The target was a bacterial AP4A hydrolase, an enzyme that cleaves diadenosine tetraphosphate, and the binder was a nanobody (VHH). All structures and binding outcomes described here were predicted by computation rather than measured.

Target sequence: MKKEFSAGGVLFKDGEVLLIKTPSNVWSFPKGNIEPGEKPEETAVREVWEETGVKGEILDYIGEIHYWYTLKGERIFKTVKYYLMKYKEGEPRPSWEVKDAKFFPIKEAKKLLKYKGDKEIFEKALKLKEKFKL

Starting nanobody sequence: EVQLVESGGGLVQPGGSLTLSCAASGSTFSDYNFAWYRQAPGKKRELVAGITISGTTFYMDSVKGRFTISRDNAKNSVYLQMNSLRAEDTAVYYCAAQHVSRTDLKYWGQGTLVTVSS

This is the structural model for those sequences.
């Protein structure tokens, strides 16, 4: 059984949340694979920056999502860890990985997120956000 | 699954030029976006330049005007032309690829060393 690990961020600025638009035209949270020697927190900050041009500061751990997929006849167990982040600097922009990056009001973001895992992580993030003056 | 092999690294004097190449195999080249990253000793790996399937390019600020990324779909290759090299450009340079349908997975080459030194 092969395992893969990614980390990402749910990043807030002035009550809005940062999303990326995938090449498949789906809005989601920025994330990517954890590299050798990297802590998940470091991956989350790095991937948010690389995909969006926005730097964030981690405030807390939100939770994780698990799913299976098949690659070359091998089943892979994927875990994605998500961190609550606050805005530090930068302006969202497209990258070589994503078609767009943008801050959305919470109500809009809830409508835009399509995957069950993303919706679950966002709900947890919103509850956790109340502990911090976001 | 795409395999990536970098070449063209070496020792060069400040102000000099190098061309890095990344040969891709084992998958349909035209379905991938590509990038060059670099990692200097004791530093985190950082994005240098990127290019999409449509040919749109991206550059980190410190290399704009000095580095040019390009792709040749006929040769299944990605290039990084590096001009006006500086000591701070010294790093291992990595080619990275991402299938346009898989945004959470990057494939990496093994890297090629560029040393800018007198």
């Amino acid at each position: 059984m092969k395992k893969e690990f990614s980390a990402g961020g749910v990043l807030f600025k002035d009550g809005e949340v940062l999303l990326i638009k995938t090449p498949s035209n789906v809005w989601s949270f920025p994330k990517g694979n954890i590299e050798p020697g990297e802590k998940p927190e470091e991956t989350a900050v790095r991937e948010v920056w690389e995909e969006t041009g926005v730097k964030g500061e981690i405030l807390d751990y939100i939770g994780e999502i698990h799913y299976w997929y098949t690659l070359k006849g091998e089943r892979i167990f994927k875990t994605v860890k998500y961190y609550l982040m606050k805005y530090k600097e930068g302006e969202p922009r497209p990258s070589w990985e994503v078609k767009d990056a943008k801050f959305f009001p919470i109500k809009e973001a809830k409508k835009l997120l399509k995957y069950k895992g993303d919706k679950e992580i966002f709900e947890k993030a919103l509850k956790l956000k109340e502990k911090f003056k976001l | 699954e795409v395999q990536l092999v970098e070449s063209g690294g070496g020792l060069v004097q400040p102000g000099g030029s190098l061309t890095l190449s990344c040969a891709a195999s084992g998958s349909t080249f035209s379905d991938y976006n590509f990038a060059w990253y670099r990692q200097a000793p004791g530093k985190k790996r950082e994005l240098v330049a990127g290019i999409t399937i449509s040919g749109t390019t991206f550059y980190m600020d410190s290399v704009k005007g000095r580095f040019t990324i390009s792709r040749d779909n006929a040769k299944n290759s990605v290039y990084l032309q590096m001009n006006s090299l500086r000591a701070e450009d010294t790093a291992v340079y990595y080619c990275a690829a991402q299938h346009v349908s898989r945004t959470d997975l990057k494939y990496w080459g093994q890297g090629t060393l560029v040393t800018v030194s007198s």

The site on the target spanned loops (including Pro23, Glu35 and Pro94 to Glu97), strands (including Glu4, Lys31, Tyr67, Tyr69, Leu71 and Lys78) and helical residues such as Glu47 and Glu50. Residues were numbered sequentially along each chain, not by an antibody convention.

## Round 1: position 98

With tyrosine in place of Gln98 in CDR3, the binder's predicted hold on the target was far weaker. The glutamine had rested against target Trp96 and Glu97 and hydrogen-bonded to the Glu97 backbone. The variant could not be placed reliably, perhaps because an aromatic ring was too bulky here. The starting design was kept.

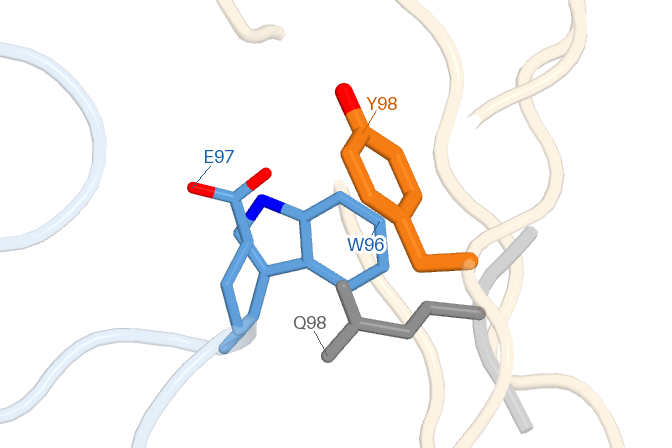
Tyrosine in place of Gln98 near target Trp96 and Glu97, with the old side chain gray, the new one orange and target residues blue. Here and below, any dashes link polar atoms that lie close in one sampled model; the text counts only contacts that most of the models share.

## Round 2: positions 33 and 98

Given arginine in place of Asn33 in CDR1 and asparagine in place of Gln98, predicted binding dropped sharply. Both original binder residues had touched target Trp96, and they had hydrogen-bonded to the backbones of Trp96 and Glu97, respectively. No dependable complex emerged, and the loss could not be assigned to either substitution. Both were discarded.

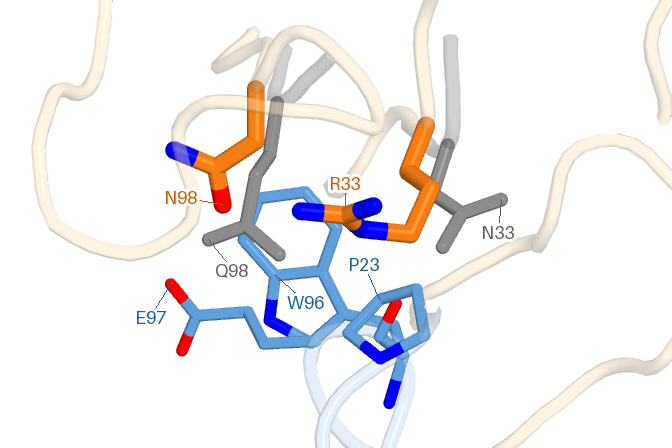
Arginine in place of binder Asn33 and asparagine in place of Gln98, with target Pro23, Trp96 and Glu97.

## Round 3: position 102

Aspartate in place of Arg102 in CDR3 left the modelled binder about as sticky as before. The arginine had lain against target Tyr69, near the like charge of Lys78. Aspartate formed a salt bridge with Lys78 and a hydrogen bond to Tyr69, but approached the target's negative Glu4, so one repulsion may have replaced another. The starting design remained the best so far.

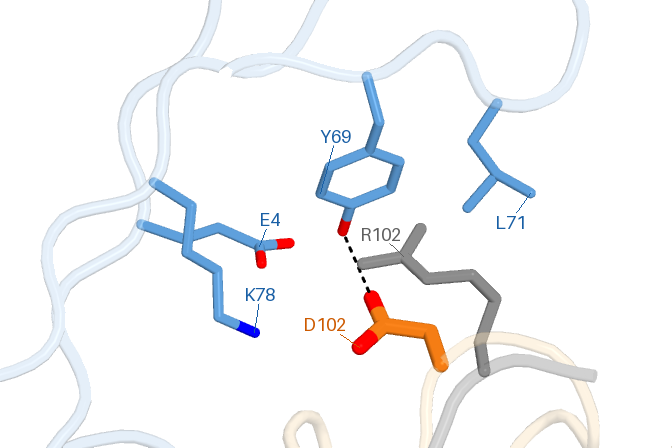
Aspartate in place of Arg102, with target Glu4, Tyr69, Leu71 and Lys78.

## Round 4: position 58

In the variant with leucine in place of Phe58 in CDR2, the computed hold was weaker. The phenyl ring had covered target Pro94, Ser95 and Trp96, whereas leucine reached only Ser95. A broad, flat side chain probably suited this loop better, and Phe58 was retained.

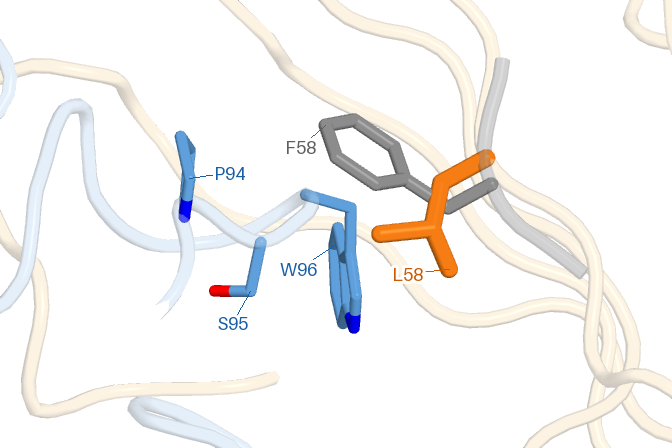
Leucine in place of Phe58, with target Pro94, Ser95 and Trp96.

## Round 5: positions 28 and 102

With histidine in place of both Thr28 in CDR1 and Arg102, predicted binding rose. Position 28 made no lasting target contact before or after. His102 kept the contact with target Tyr69, added Leu71 and, being mostly uncharged, plausibly eased the repulsion from Lys78, although neither substitution was tested alone. Binder Gln98 lost its hydrogen bond, yet the variant became the best design so far.

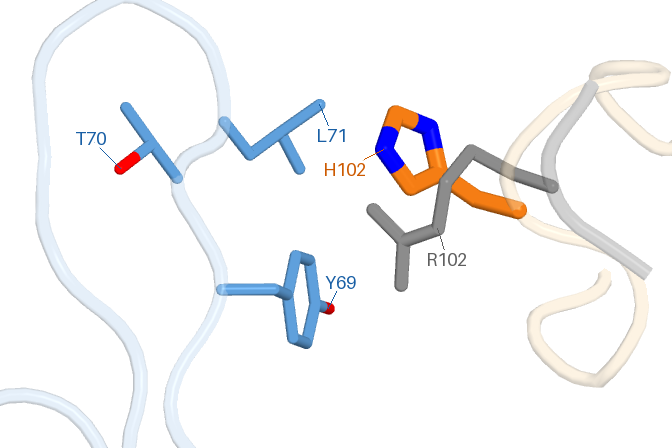
Histidine in place of Arg102, with target Tyr69, Thr70 and Leu71.

## Round 6: position 35

Valine in place of Ala35 in CDR1 was predicted to make the binder far less sticky. The alanine methyl group had sat against target Trp96. The variant had no trustworthy binding arrangement, suggesting too little room for a branched side chain, and alanine was kept.

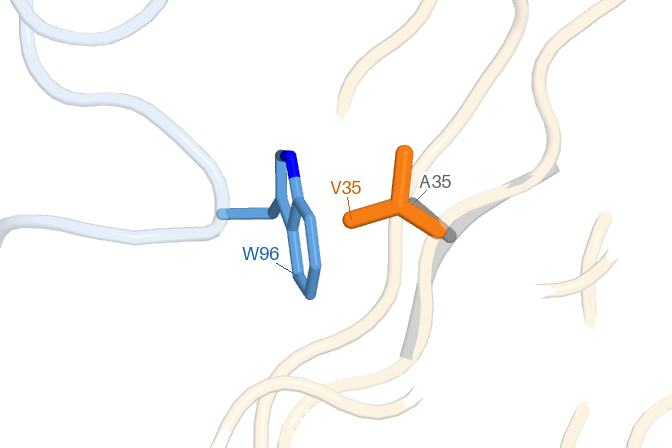
Valine in place of Ala35 beside target Trp96, with the variant laid onto the earlier design's pose.

## Round 7: position 103

With serine in place of Thr103 in CDR3, the expected hold was essentially unchanged. Both residues touched target Pro23, so the threonine methyl group apparently added little. Binder Gln98 regained its hydrogen bond and Val100 gained a backbone hydrogen bond with target Ser24, while binder Asp104 lost contact with target Gly32. Serine was not adopted.

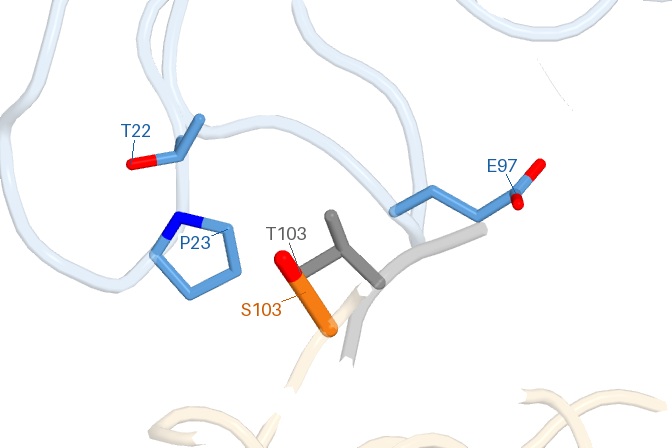
Serine in place of Thr103, with target Thr22, Pro23 and Glu97.

## Round 8: position 105

Given arginine in place of Leu105 in CDR3, computed binding rose. Leucine had only grazed target Glu4 and Asn33, whereas the longer, positive arginine formed a salt bridge with Glu4. This pairing apparently outweighed a lost contact between binder Ala96 and target Trp96, and Arg105 was carried forward.

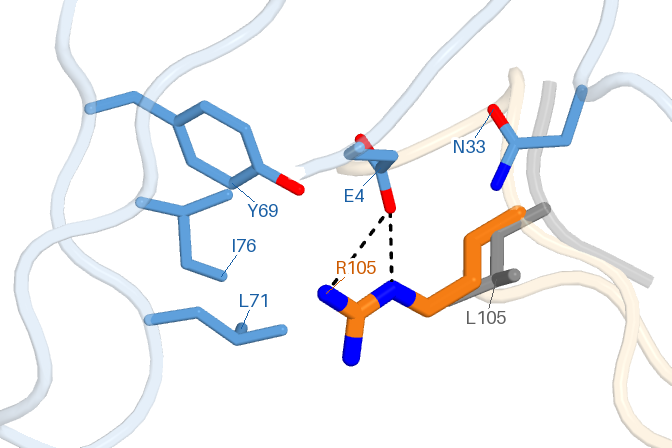
Arginine in place of Leu105, with target Glu4, Asn33, Tyr69, Leu71 and Ile76.

## Round 9: positions 101 and 105

Alanine in place of Ser101 and proline in place of Arg105, both in CDR3, rendered the binder far less sticky in the prediction. Ser101 had made no persistent contact, while Arg105 had paired with target Glu4. Proline could not supply that charge and may have distorted the loop, but the complex was too uncertain to interpret and the two effects were not separated. Neither substitution was kept.

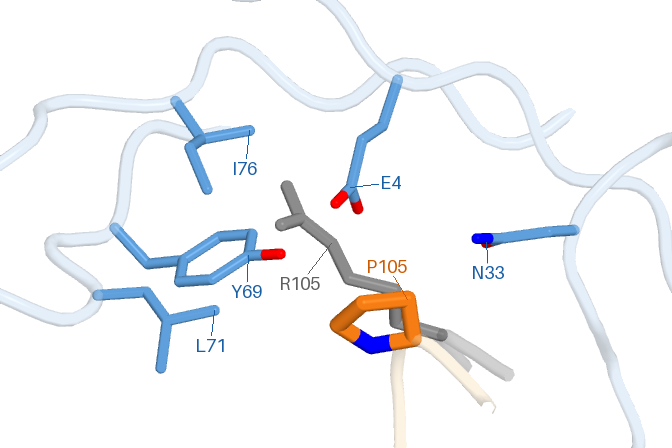
Proline in place of Arg105, with target Glu4, Asn33, Tyr69, Leu71 and Ile76.

## Round 10: position 103

In the variant with aspartate in place of Thr103, the predicted hold was stronger. The residue gave up target Pro23 for salt bridges with Lys31 and Lys78, and both leaned on and hydrogen-bonded to Tyr67. Since neutral serine had changed little, the negative charge probably explained the gain, despite the nearness of target Glu4. This variant became the best design so far.

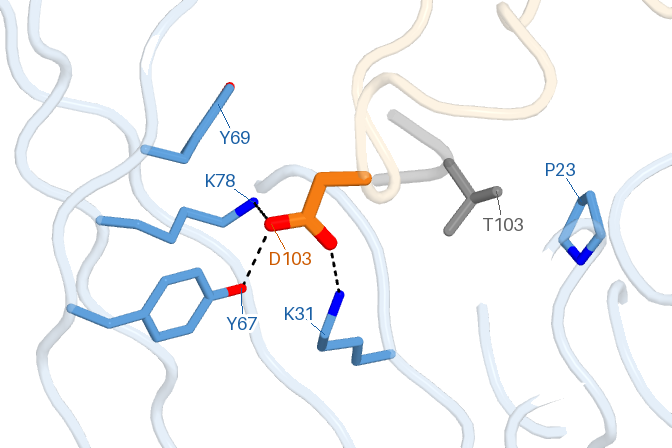
Aspartate in place of Thr103, with target Pro23, Lys31, Tyr67, Tyr69 and Lys78.

## Round 11: position 51

Modelled binding dropped steeply with phenylalanine in place of Ile51 in CDR2. Both side chains merely brushed target Trp96, so the direct contacts did not explain the result. CDR3 lost interactions with target Tyr67, Asn33 and Leu71, possibly because the larger ring disturbed the nanobody's own packing. Isoleucine was retained.

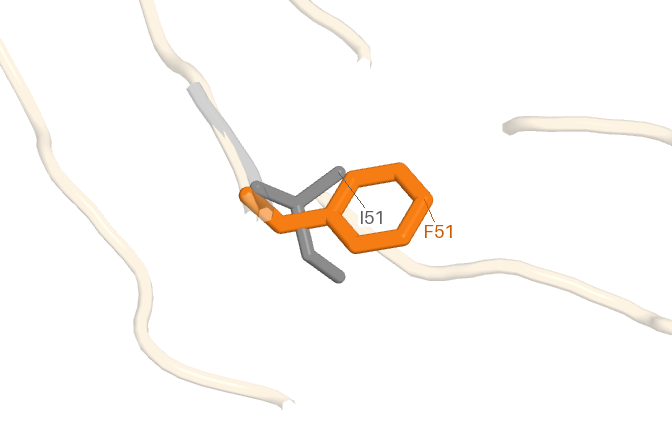
Phenylalanine in place of Ile51, with no target residue close enough to be drawn.

## Round 12: positions 33 and 35

Leucine in place of binder Asn33, together with valine in place of Ala35, was predicted to leave the binder far less sticky. Both original residues had touched target Trp96, and leucine could not reproduce the asparagine's hydrogen bond to its backbone. No reliable complex was obtained. Valine alone had caused a large loss in round 6, so the effect of leucine remained unknown. The pair was set aside.

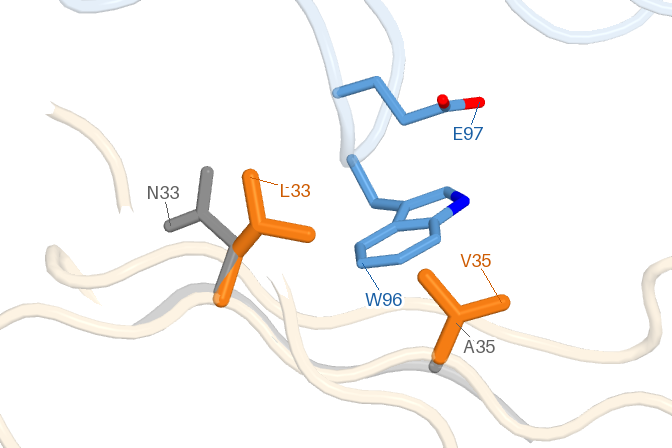
Leucine in place of binder Asn33 and valine in place of Ala35, laid onto the earlier design's pose, with target Trp96 and Glu97.

## Round 13: position 107

With leucine in place of Tyr107 in CDR3, the computed hold was weaker. Tyrosine had lightly touched target Leu71, and leucine made no consistent contact. Binder Val100 also parted from target Pro23, and binder Asp103 no longer lay against target Tyr67, suggesting that the ring had helped to position CDR3. Tyr107 stayed.

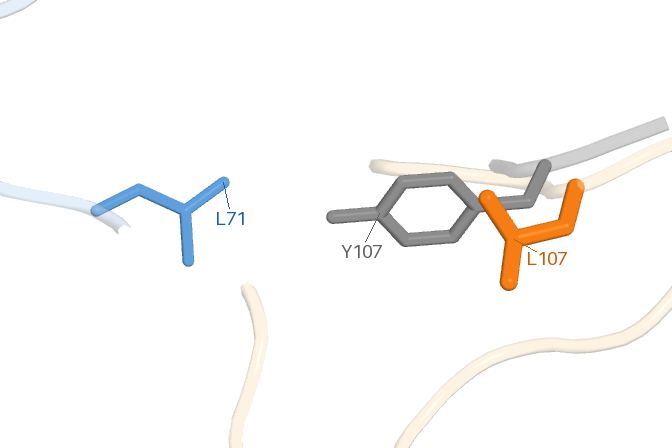
Leucine in place of Tyr107, with target Leu71.

## Round 14: positions 98 and 105

Given methionine in place of Gln98 and lysine in place of Arg105, predicted binding stayed about level. Methionine still fitted against target Trp96 and Glu97, though without the backbone hydrogen bond. Lysine preserved the salt bridge with target Glu4 and the contact with Leu71 that arginine had by then acquired. Similar shape and charge seemed sufficient, but the pair was not carried forward.

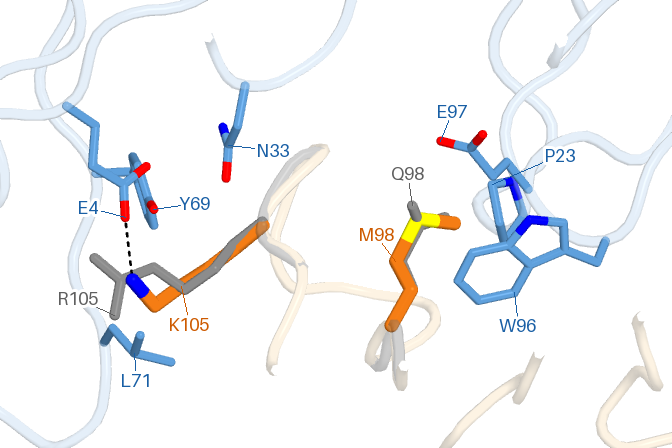
Methionine in place of Gln98 and lysine in place of Arg105, with target residues including Glu4, Leu71, Trp96 and Glu97.

## Round 15: positions 103 and 105

Threonine in place of Asp103 and lysine in place of Arg105 made the modelled binder far less sticky. Lysine still paired with target Glu4 but left Leu71, while threonine returned to target Pro23, forfeiting the interactions with Lys31, Lys78 and Tyr67. Rounds 10 and 14 pointed to the missing aspartate as the likelier cause. Neither substitution was adopted.

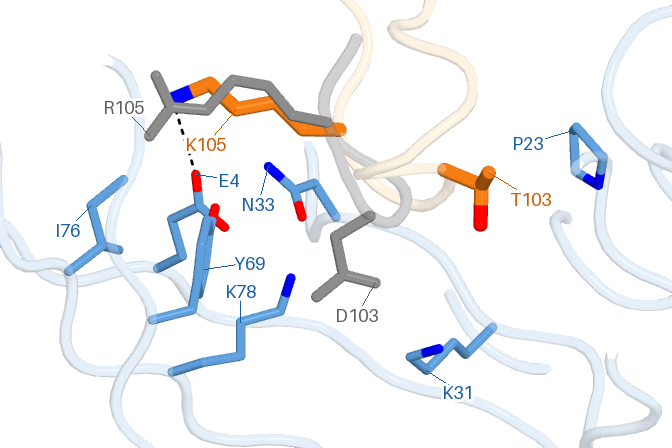
Threonine in place of Asp103 and lysine in place of Arg105, with target residues including Glu4, Pro23, Lys31 and Lys78.

## The final design and the target's preferences

The best design overall was that of round 10, with histidine in place of Thr28 and Arg102, aspartate in place of Thr103 and arginine in place of Leu105. It was predicted to bind far better than the starting design, and its interface was modelled with confidence.

Final nanobody sequence: EVQLVESGGGLVQPGGSLTLSCAASGSHFSDYNFAWYRQAPGKKRELVAGITISGTTFYMDSVKGRFTISRDNAKNSVYLQMNSLRAEDTAVYYCAAQHVSHDDRKYWGQGTLVTVSS

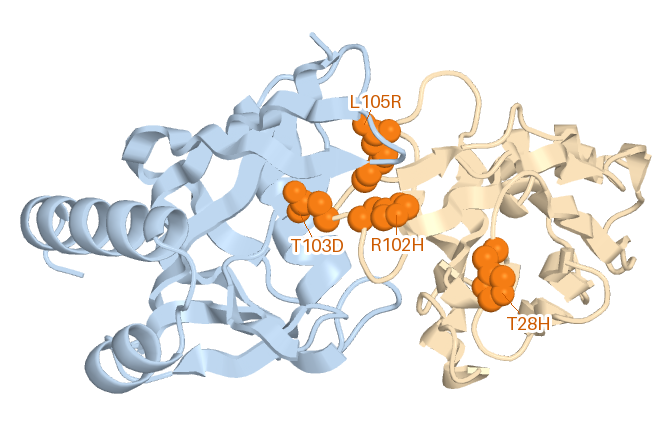
The whole final complex, with the target pale blue, the binder pale orange and the side chains that differ from the start as orange spheres.

The predictions favored a close fit around target Trp96, supplied by binder Asn33, Ala35, Tyr37, Leu47, Phe58, Ala96, Gln98 and Lys106. Within this group they preferred a very small side chain at 35, an aromatic ring at 58 and a slender, flexible one at 98, where the hydrogen bond appeared dispensable. Salt bridges from binder Arg45 to target Glu35, and from binder Lys106 to target Glu47 and Glu97, were also present but never varied.

They also favored a CDR3 matched to the charges on the target's strands: aspartate at 103, alongside Asp104, facing target Lys31 and Lys78, and arginine or probably lysine at 105 facing target Glu4. Histidine at 102, against target Leu71, was favored only as tested, together with His28.

The models disfavored added bulk at binder positions 35 and 51, tyrosine at 98, and leucine for the aromatic residues at 58 and 107, even though positions 51 and 107 scarcely met the target. Replacing binder Asn33, shortening residue 98 to asparagine and placing proline at 105 also looked risky, although each was seen only alongside a second substitution.